Tracing an antibody interface with an NlpC/P60 family protein

The target is an NlpC/P60 family protein from an uncultured Megasphaera species: MIGEELIGTPYRRGGRDPRMGLDCYGLVVALYRLRGIRIADIAERLSGGEWQQVNSPAIYDLVLLGATHCGLYIPCGRLLHTTKETGAVLAPLTVYRPMISGYYHYMGGNND

The starting binder is an antibody Fv, with each chain numbered sequentially: VH: EVQLVQSGAEVKKPGSSVKVSCKASGYTFTNYLMHWVRQAPGQSLEWIGYINTEYGFSDYNQKFKNRATLTVDNPTNTAYMELSSLRSEDTAFYYCVNINIFSHYWGQGTLVTVSS VL: DIQLTQSPSTLSASVGDRVTITCRASESIDEDIGDALTWFQQKPGKAPKLLMYAADKLASGVPSRFSGSGSGTEFTLTISSLQPDDFATYYCQQLDLTTMSFGQGTKVEVK

The site combines a hydrophobic patch around target I42, W51, L62, L64 and Y104 with two loops, at G66–A67 and P98–I100, and an edge formed by Q53–N55. Heavy-chain CDR-H3 reaches into the patch, CDR-H1 follows the edge, and CDR-H2 meets target R97 and P98. The light chain lies against target L65, A67 and T68 and the helix bearing E44. All structures and binding effects here are computed estimates that no experiment has tested. Each trial modifies the parent, the best design so far.

Trial 1 combines heavy-chain I99->L with light-chain D32->K and L97->Y, and is strongly disfavored by the calculation. In the parent, heavy-chain I99 rests on target A67, light-chain D32 on Y11 and K84, and light-chain L97 on L65 and M99. The variant has no reliable modeled arrangement, so repulsion from target K84 and crowding by the tyrosine are only possibilities.

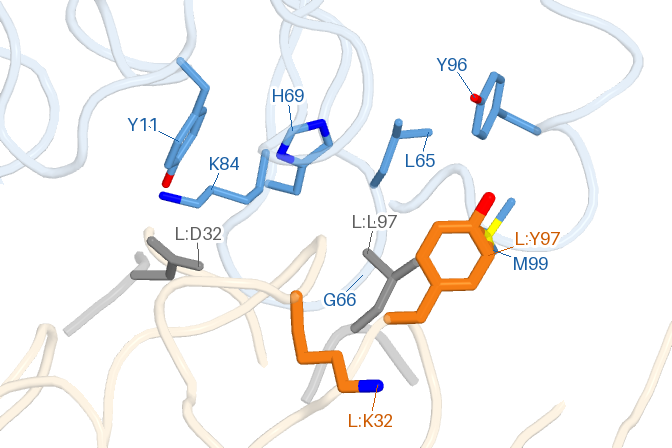
Light-chain L97->Y and D32->K near target Y11, L65, K84 and M99, with old side chains gray, new ones orange and target residues blue. Only one of the repeated predictions is pictured each time, with dashes for its possible hydrogen bonds; a bond that most other predictions lack is treated as absent in the text.

Trial 2, heavy-chain I99->W and F102->M with light-chain L97->H, ranks far worse. The parent's F102 sits among target I42, W51, L62, L64 and Y104, where a flexible methionine may poorly replace a flat ring. The complex cannot be modeled with confidence, leaving the cause open.

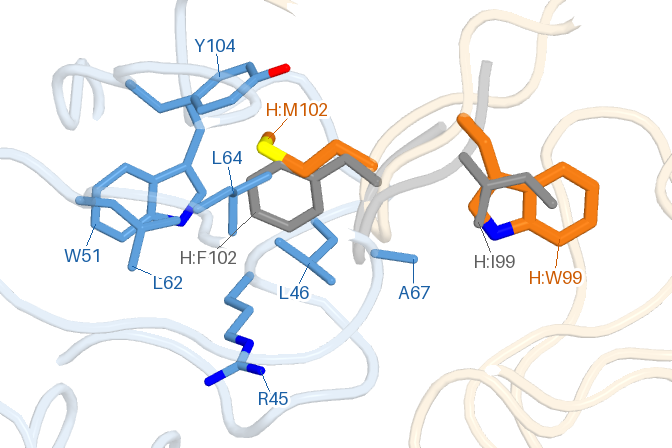
Heavy-chain F102->M and I99->W beside target W51, L62, L64, A67 and Y104.

Trial 3 makes heavy-chain Y32->I, L33->P and Y50->N, and comes out ahead in the prediction. Y32 hydrogen-bonds to target Q53 and Y104, whereas isoleucine only grazes them, and heavy-chain N100 now bonds to Y104. Position 33 shifts from target M99 to S101, and position 50 loses a faint touch on P98. Since heavy-chain E54 also loses its salt bridge to R97, the contacts do not readily explain the gain. This design becomes the parent.

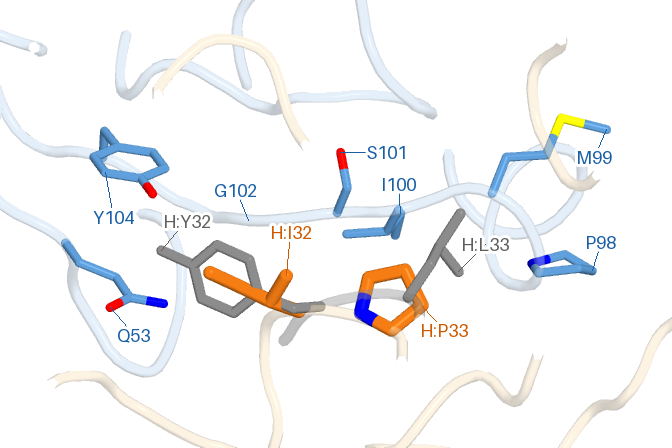
Heavy-chain Y32->I and L33->P near target Q53, M99, S101 and Y104.

In trial 4, heavy-chain Y55->F and F102->V with light-chain Y53->F are predicted to be very damaging. The tyrosines, which lie against target R97 and L46 respectively, lose only their hydroxyls, while valine removes much of the bulk in the hydrophobic patch. An underfilled patch is plausible, but there is no dependable structure to check.

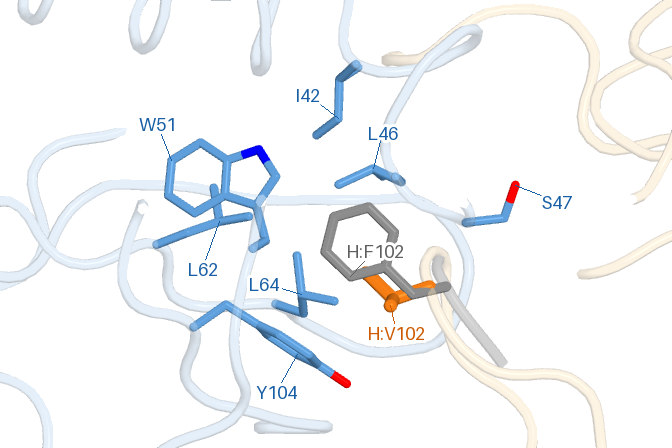
Heavy-chain F102->V amid target I42, W51, L62, L64 and Y104.

Trial 5 introduces heavy-chain T28->L, P33->L and F57->Y, and ranks far better. L28 keeps the backbone hydrogen bond to target Q53 and extends its packing to V54 and N55, suggesting that a longer nonpolar side chain covers this edge well. The restored L33 stays on S101, and Y57 adds R97 to its contact with P98. Nearby, heavy-chain T30 bonds to target N55, and heavy-chain N52 to the I100 backbone. The three substitutions share the credit and are carried forward.

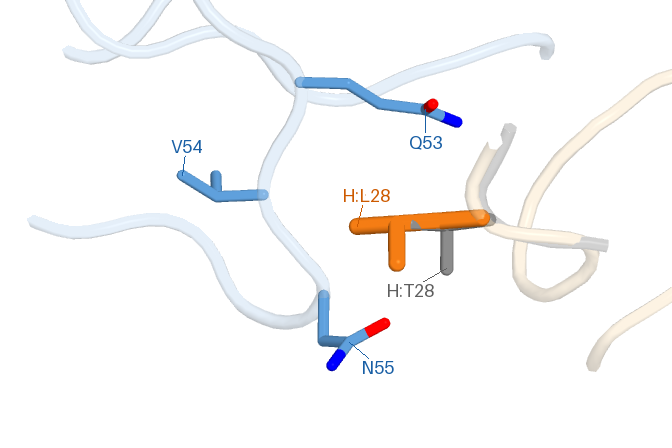
Heavy-chain T28->L alongside target Q53, V54 and N55.

With heavy-chain L33->H, Y55->H and F102->W, trial 6 falls far behind in the prediction. H33 adds hydrogen bonds to the backbone of target P98 and I100, and H55 remains on R97. W102 keeps L46 and L64, reaches Y25 and bonds to the I42 backbone, but leaves W51, L62 and Y104. The larger ring may not seat where phenylalanine does, a loss that new hydrogen bonds need not repay.

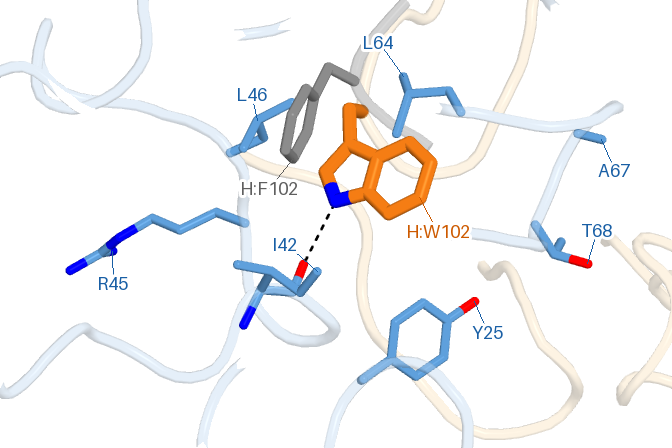
Heavy-chain F102->W with target Y25, I42, L46 and L64.

Trial 7, heavy-chain N52->I with light-chain D32->M and G34->A, is disfavored by the calculation. N52 hydrogen-bonds to the backbone of target R97 and I100; isoleucine has no side-chain group to do so and leans on M99 instead. Light-chain M32 finds target T68 and H69, where aspartate had only weak contacts elsewhere, and position 34 stays unengaged. The lost polar anchoring is a likely cost.

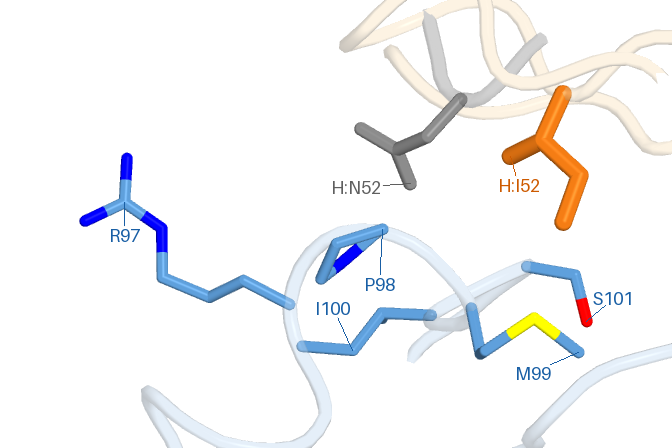
Heavy-chain N52->I beside the target segment R97–S101.

Trial 8 joins heavy-chain L28->T and I32->F to light-chain L97->M, and ranks much worse. It shortens the side chain covering target Q53–N55, enlarges one that skims S101, and replaces the branched leucine on L65 and M99 with a flexible chain. No trustworthy placement emerges to separate these effects.

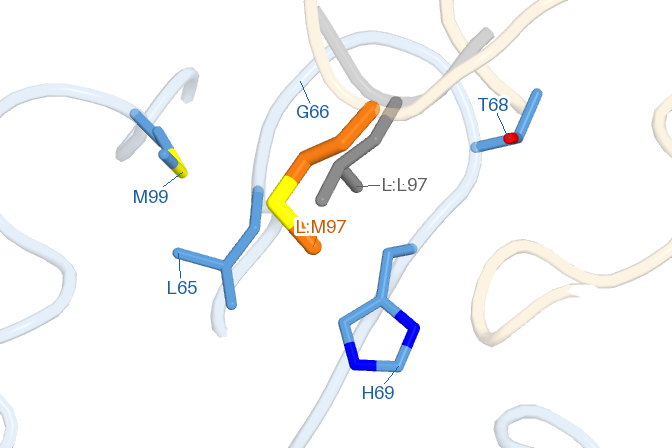
Light-chain L97->M near target L65, H69 and M99.

Trial 9 brings heavy-chain Y57->N with light-chain G34->P and D35->F, and is predicted to be tolerated, ranking about level with the parent. The two light-chain positions, previously without steady contacts, now meet the target: P34 at Y25 and A43, F35 at L46. Meanwhile heavy-chain N57 keeps target P98 but loses R97, and heavy-chain I101 trades C70 for I42. Gains and losses may cancel, and the parent stays.

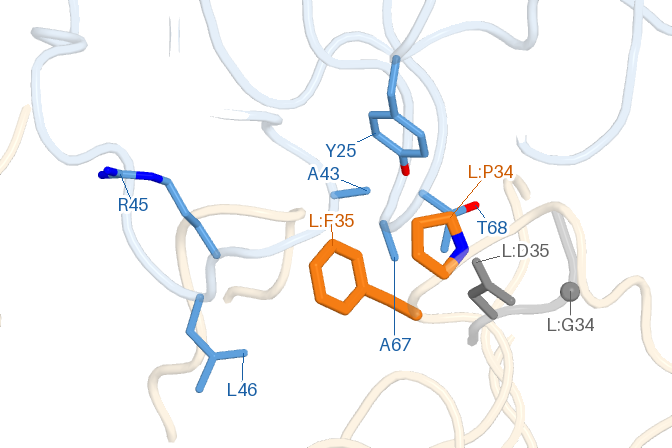
Light-chain D35->F and G34->P near target Y25, A43 and L46, with the old binder overlaid on the new pose.

In trial 10, heavy-chain I32->D and N50->Y with light-chain D35->F are favored by the calculation. D32 settles against target S101, which isoleucine only brushed. The restored Y50 reaches far enough to hydrogen-bond to the P98 backbone, unlike asparagine, and heavy-chain L33 gains M99 and I100. Light-chain F35 only grazes Y25 and T68. A closer fit along target P98–S101 may explain the gain, and all three substitutions enter the parent.

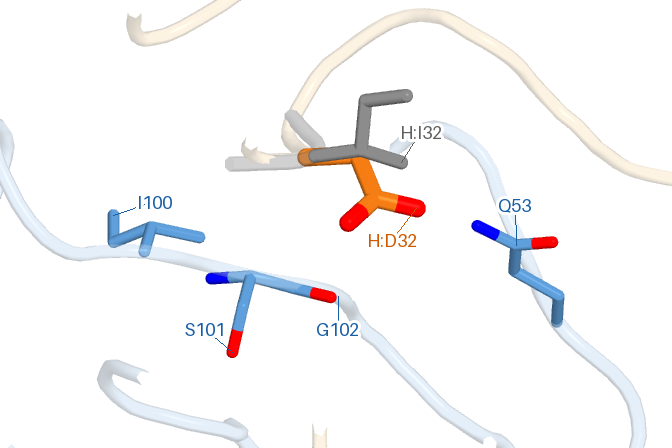
Heavy-chain I32->D near target Q53, I100, S101 and G102.

Trial 11, heavy-chain L28->F and N100->R with light-chain K57->R, comes out far behind in the prediction. F28 preserves leucine's contacts. R100 keeps the bond to the target S101 backbone and adds one to Y104, but no longer packs on L64. Light-chain R57 loses lysine's salt bridge to E44, and heavy-chain Y50 and N52 lose their bonds to P98 and I100. The long arginine at 100 may unsettle neighboring loops.

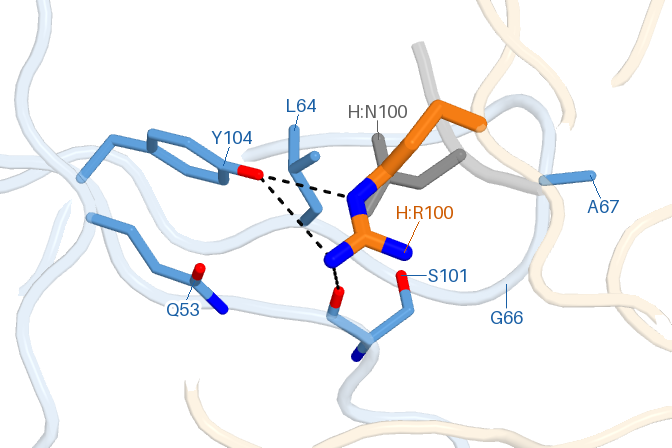
Heavy-chain N100->R with target L64, S101 and Y104.

Heavy-chain L28->T and I99->G with light-chain F35->D make up trial 12, which is strongly disfavored. T28 holds target Q53 and N55 but loses V54, glycine leaves only a faint contact with A67, and light-chain D35 gives up phenylalanine's slight touch on the target. Light-chain L97 also loses its backbone bond to A67, so heavy-chain I99 may help brace that region.

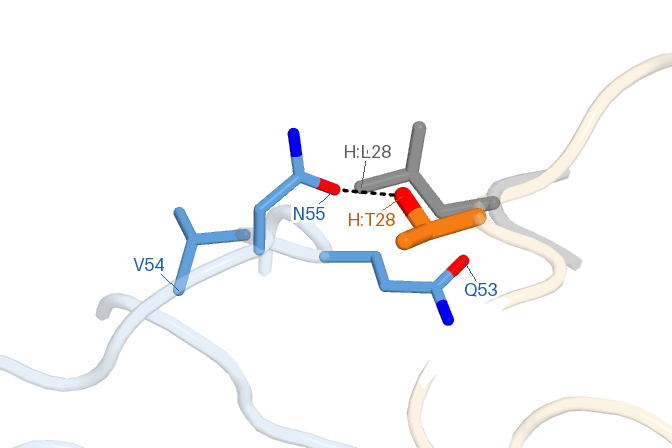
Heavy-chain L28->T against target Q53, V54 and N55.

Trial 13 tests heavy-chain Y27->H and Y55->D with light-chain L97->T, and ranks far worse. Position 27 scarcely meets target Q53 either way, but neighboring L28 loses its hold on Q53 and V54. D55 only skims target R97 despite its complementary charge. Light-chain T97 keeps M99 while losing L65, H69 and the A67 backbone bond, suggesting that threonine offers too little nonpolar reach.

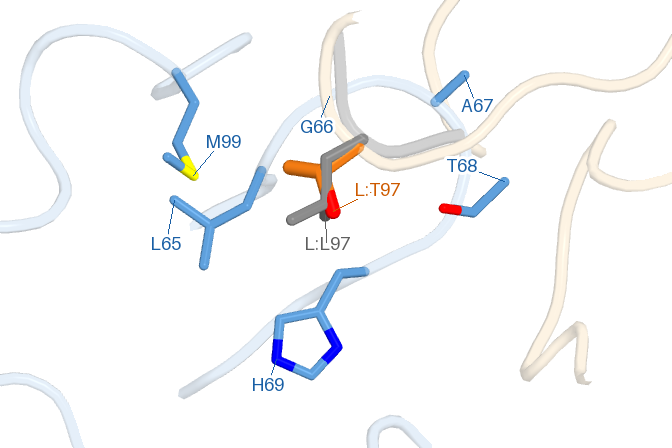
Light-chain L97->T near target L65, A67, H69 and M99.

Trial 14, heavy-chain Y27->N with light-chain I33->N and F35->R, is predicted to be damaging. These positions have marginal contacts before and little or none after, so the effect may be indirect. Heavy-chain L28 again loses its backbone bond to target Q53, hinting that Y27 supports CDR-H1. Light-chain E31 also moves near the like-charged target D23.

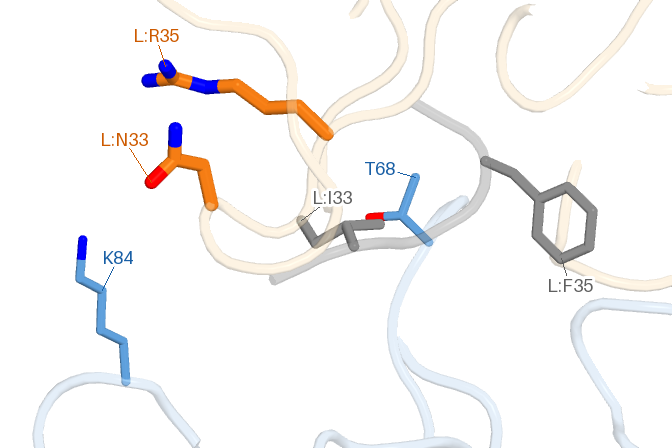
Light-chain I33->N and F35->R near target T68 and K84, with the old binder overlaid on the new pose.

Trial 15 combines heavy-chain N31->Q and Y55->E with light-chain L97->S, and comes out far behind. Q31 retains asparagine's contacts with target N55, G102 and Y103, and E55 adds a salt bridge to R97. Light-chain S97 keeps the A67 backbone bond but sheds the packing on L65, H69 and M99. That missing nonpolar contact may outweigh the new charge pair.

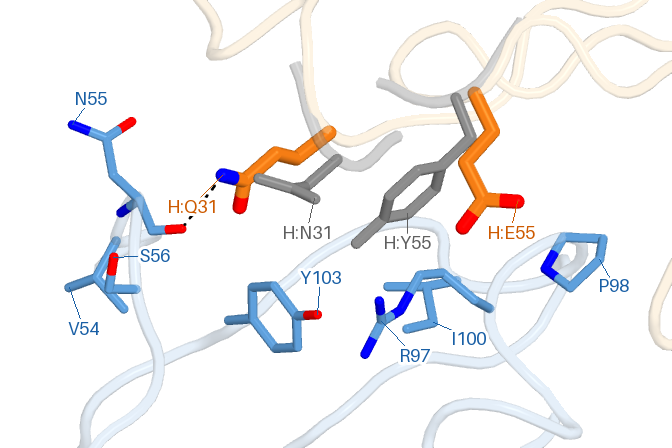
Heavy-chain N31->Q and Y55->E near target N55, R97 and Y103.

In trial 16, heavy-chain L28->Y and N31->Y with light-chain K57->R are strongly disfavored by the calculation. Y28 loses contact with target N55, and Y31 packs there without asparagine's hydrogen bond. Light-chain R57 again misses E44, this time touching A43 and approaching the positive target R16. Heavy-chain E54 regains its salt bridge to R97, apparently too little compensation.

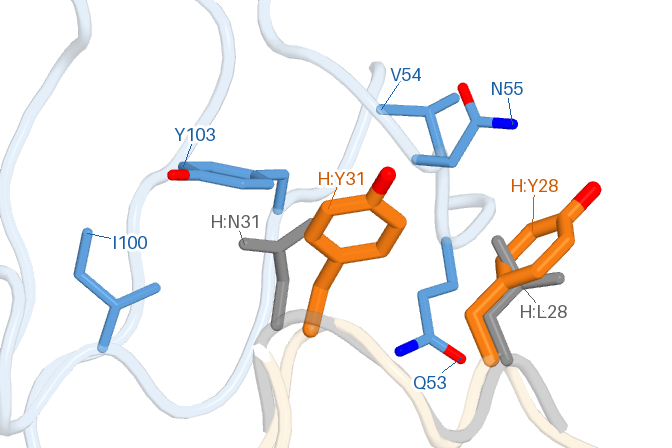
Heavy-chain N31->Y and L28->Y beside target Q53, V54, N55 and Y103.

The best design overall comes from trial 10: VH: EVQLVQSGAEVKKPGSSVKVSCKASGYLFTNDLMHWVRQAPGQSLEWIGYINTEYGYSDYNQKFKNRATLTVDNPTNTAYMELSSLRSEDTAFYYCVNINIFSHYWGQGTLVTVSS VL: DIQLTQSPSTLSASVGDRVTITCRASESIDEDIGFALTWFQQKPGKAPKLLMYAADKLASGVPSRFSGSGSGTEFTLTISSLQPDDFATYYCQQLDLTTMSFGQGTKVEVK

It ranks far better than the start and has a confidently predicted interface. Its net substitutions are heavy-chain T28->L, Y32->D and F57->Y, and light-chain D35->F.

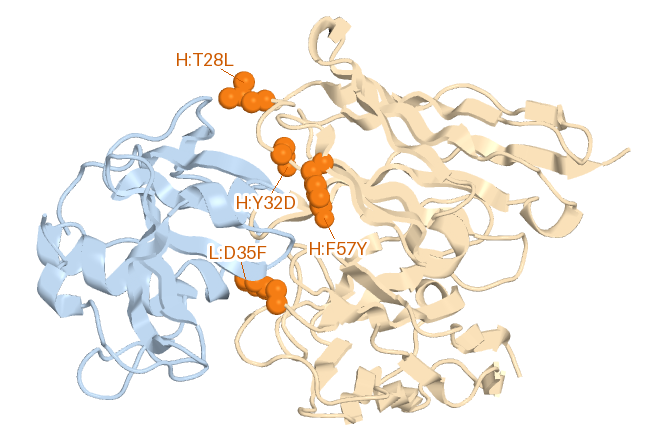
The final complex, with the target pale blue, the binder pale orange and side chains that differ from the start as orange spheres.

Because substitutions come in groups, what this target wants is inferred from patterns. The predictions favor a nonpolar core: heavy-chain F102 in the W51, L62, L64 and Y104 patch, heavy-chain I99 and I101 around target A67, and light-chain L97 on L65 and M99. Every trial replacing heavy-chain I99, heavy-chain F102 or light-chain L97 ranks far worse, whether the new side chain is larger or smaller.

Around that core, the predictions favor heavy-chain leucine at 28 along target Q53–N55, and aspartate at 32 with leucine at 33 near S101. Heavy-chain N31, Y50, N52 and N100 supply hydrogen bonds to the target backbone, while tyrosines at 55 and 57 cover R97 and P98. Light-chain K57 pairs with E44, which arginine fails to do in both its trials. The changes to avoid are resizing the core side chains, placing aromatics at heavy-chain 28, and giving up packing or backbone hydrogen bonds for a salt bridge at the rim.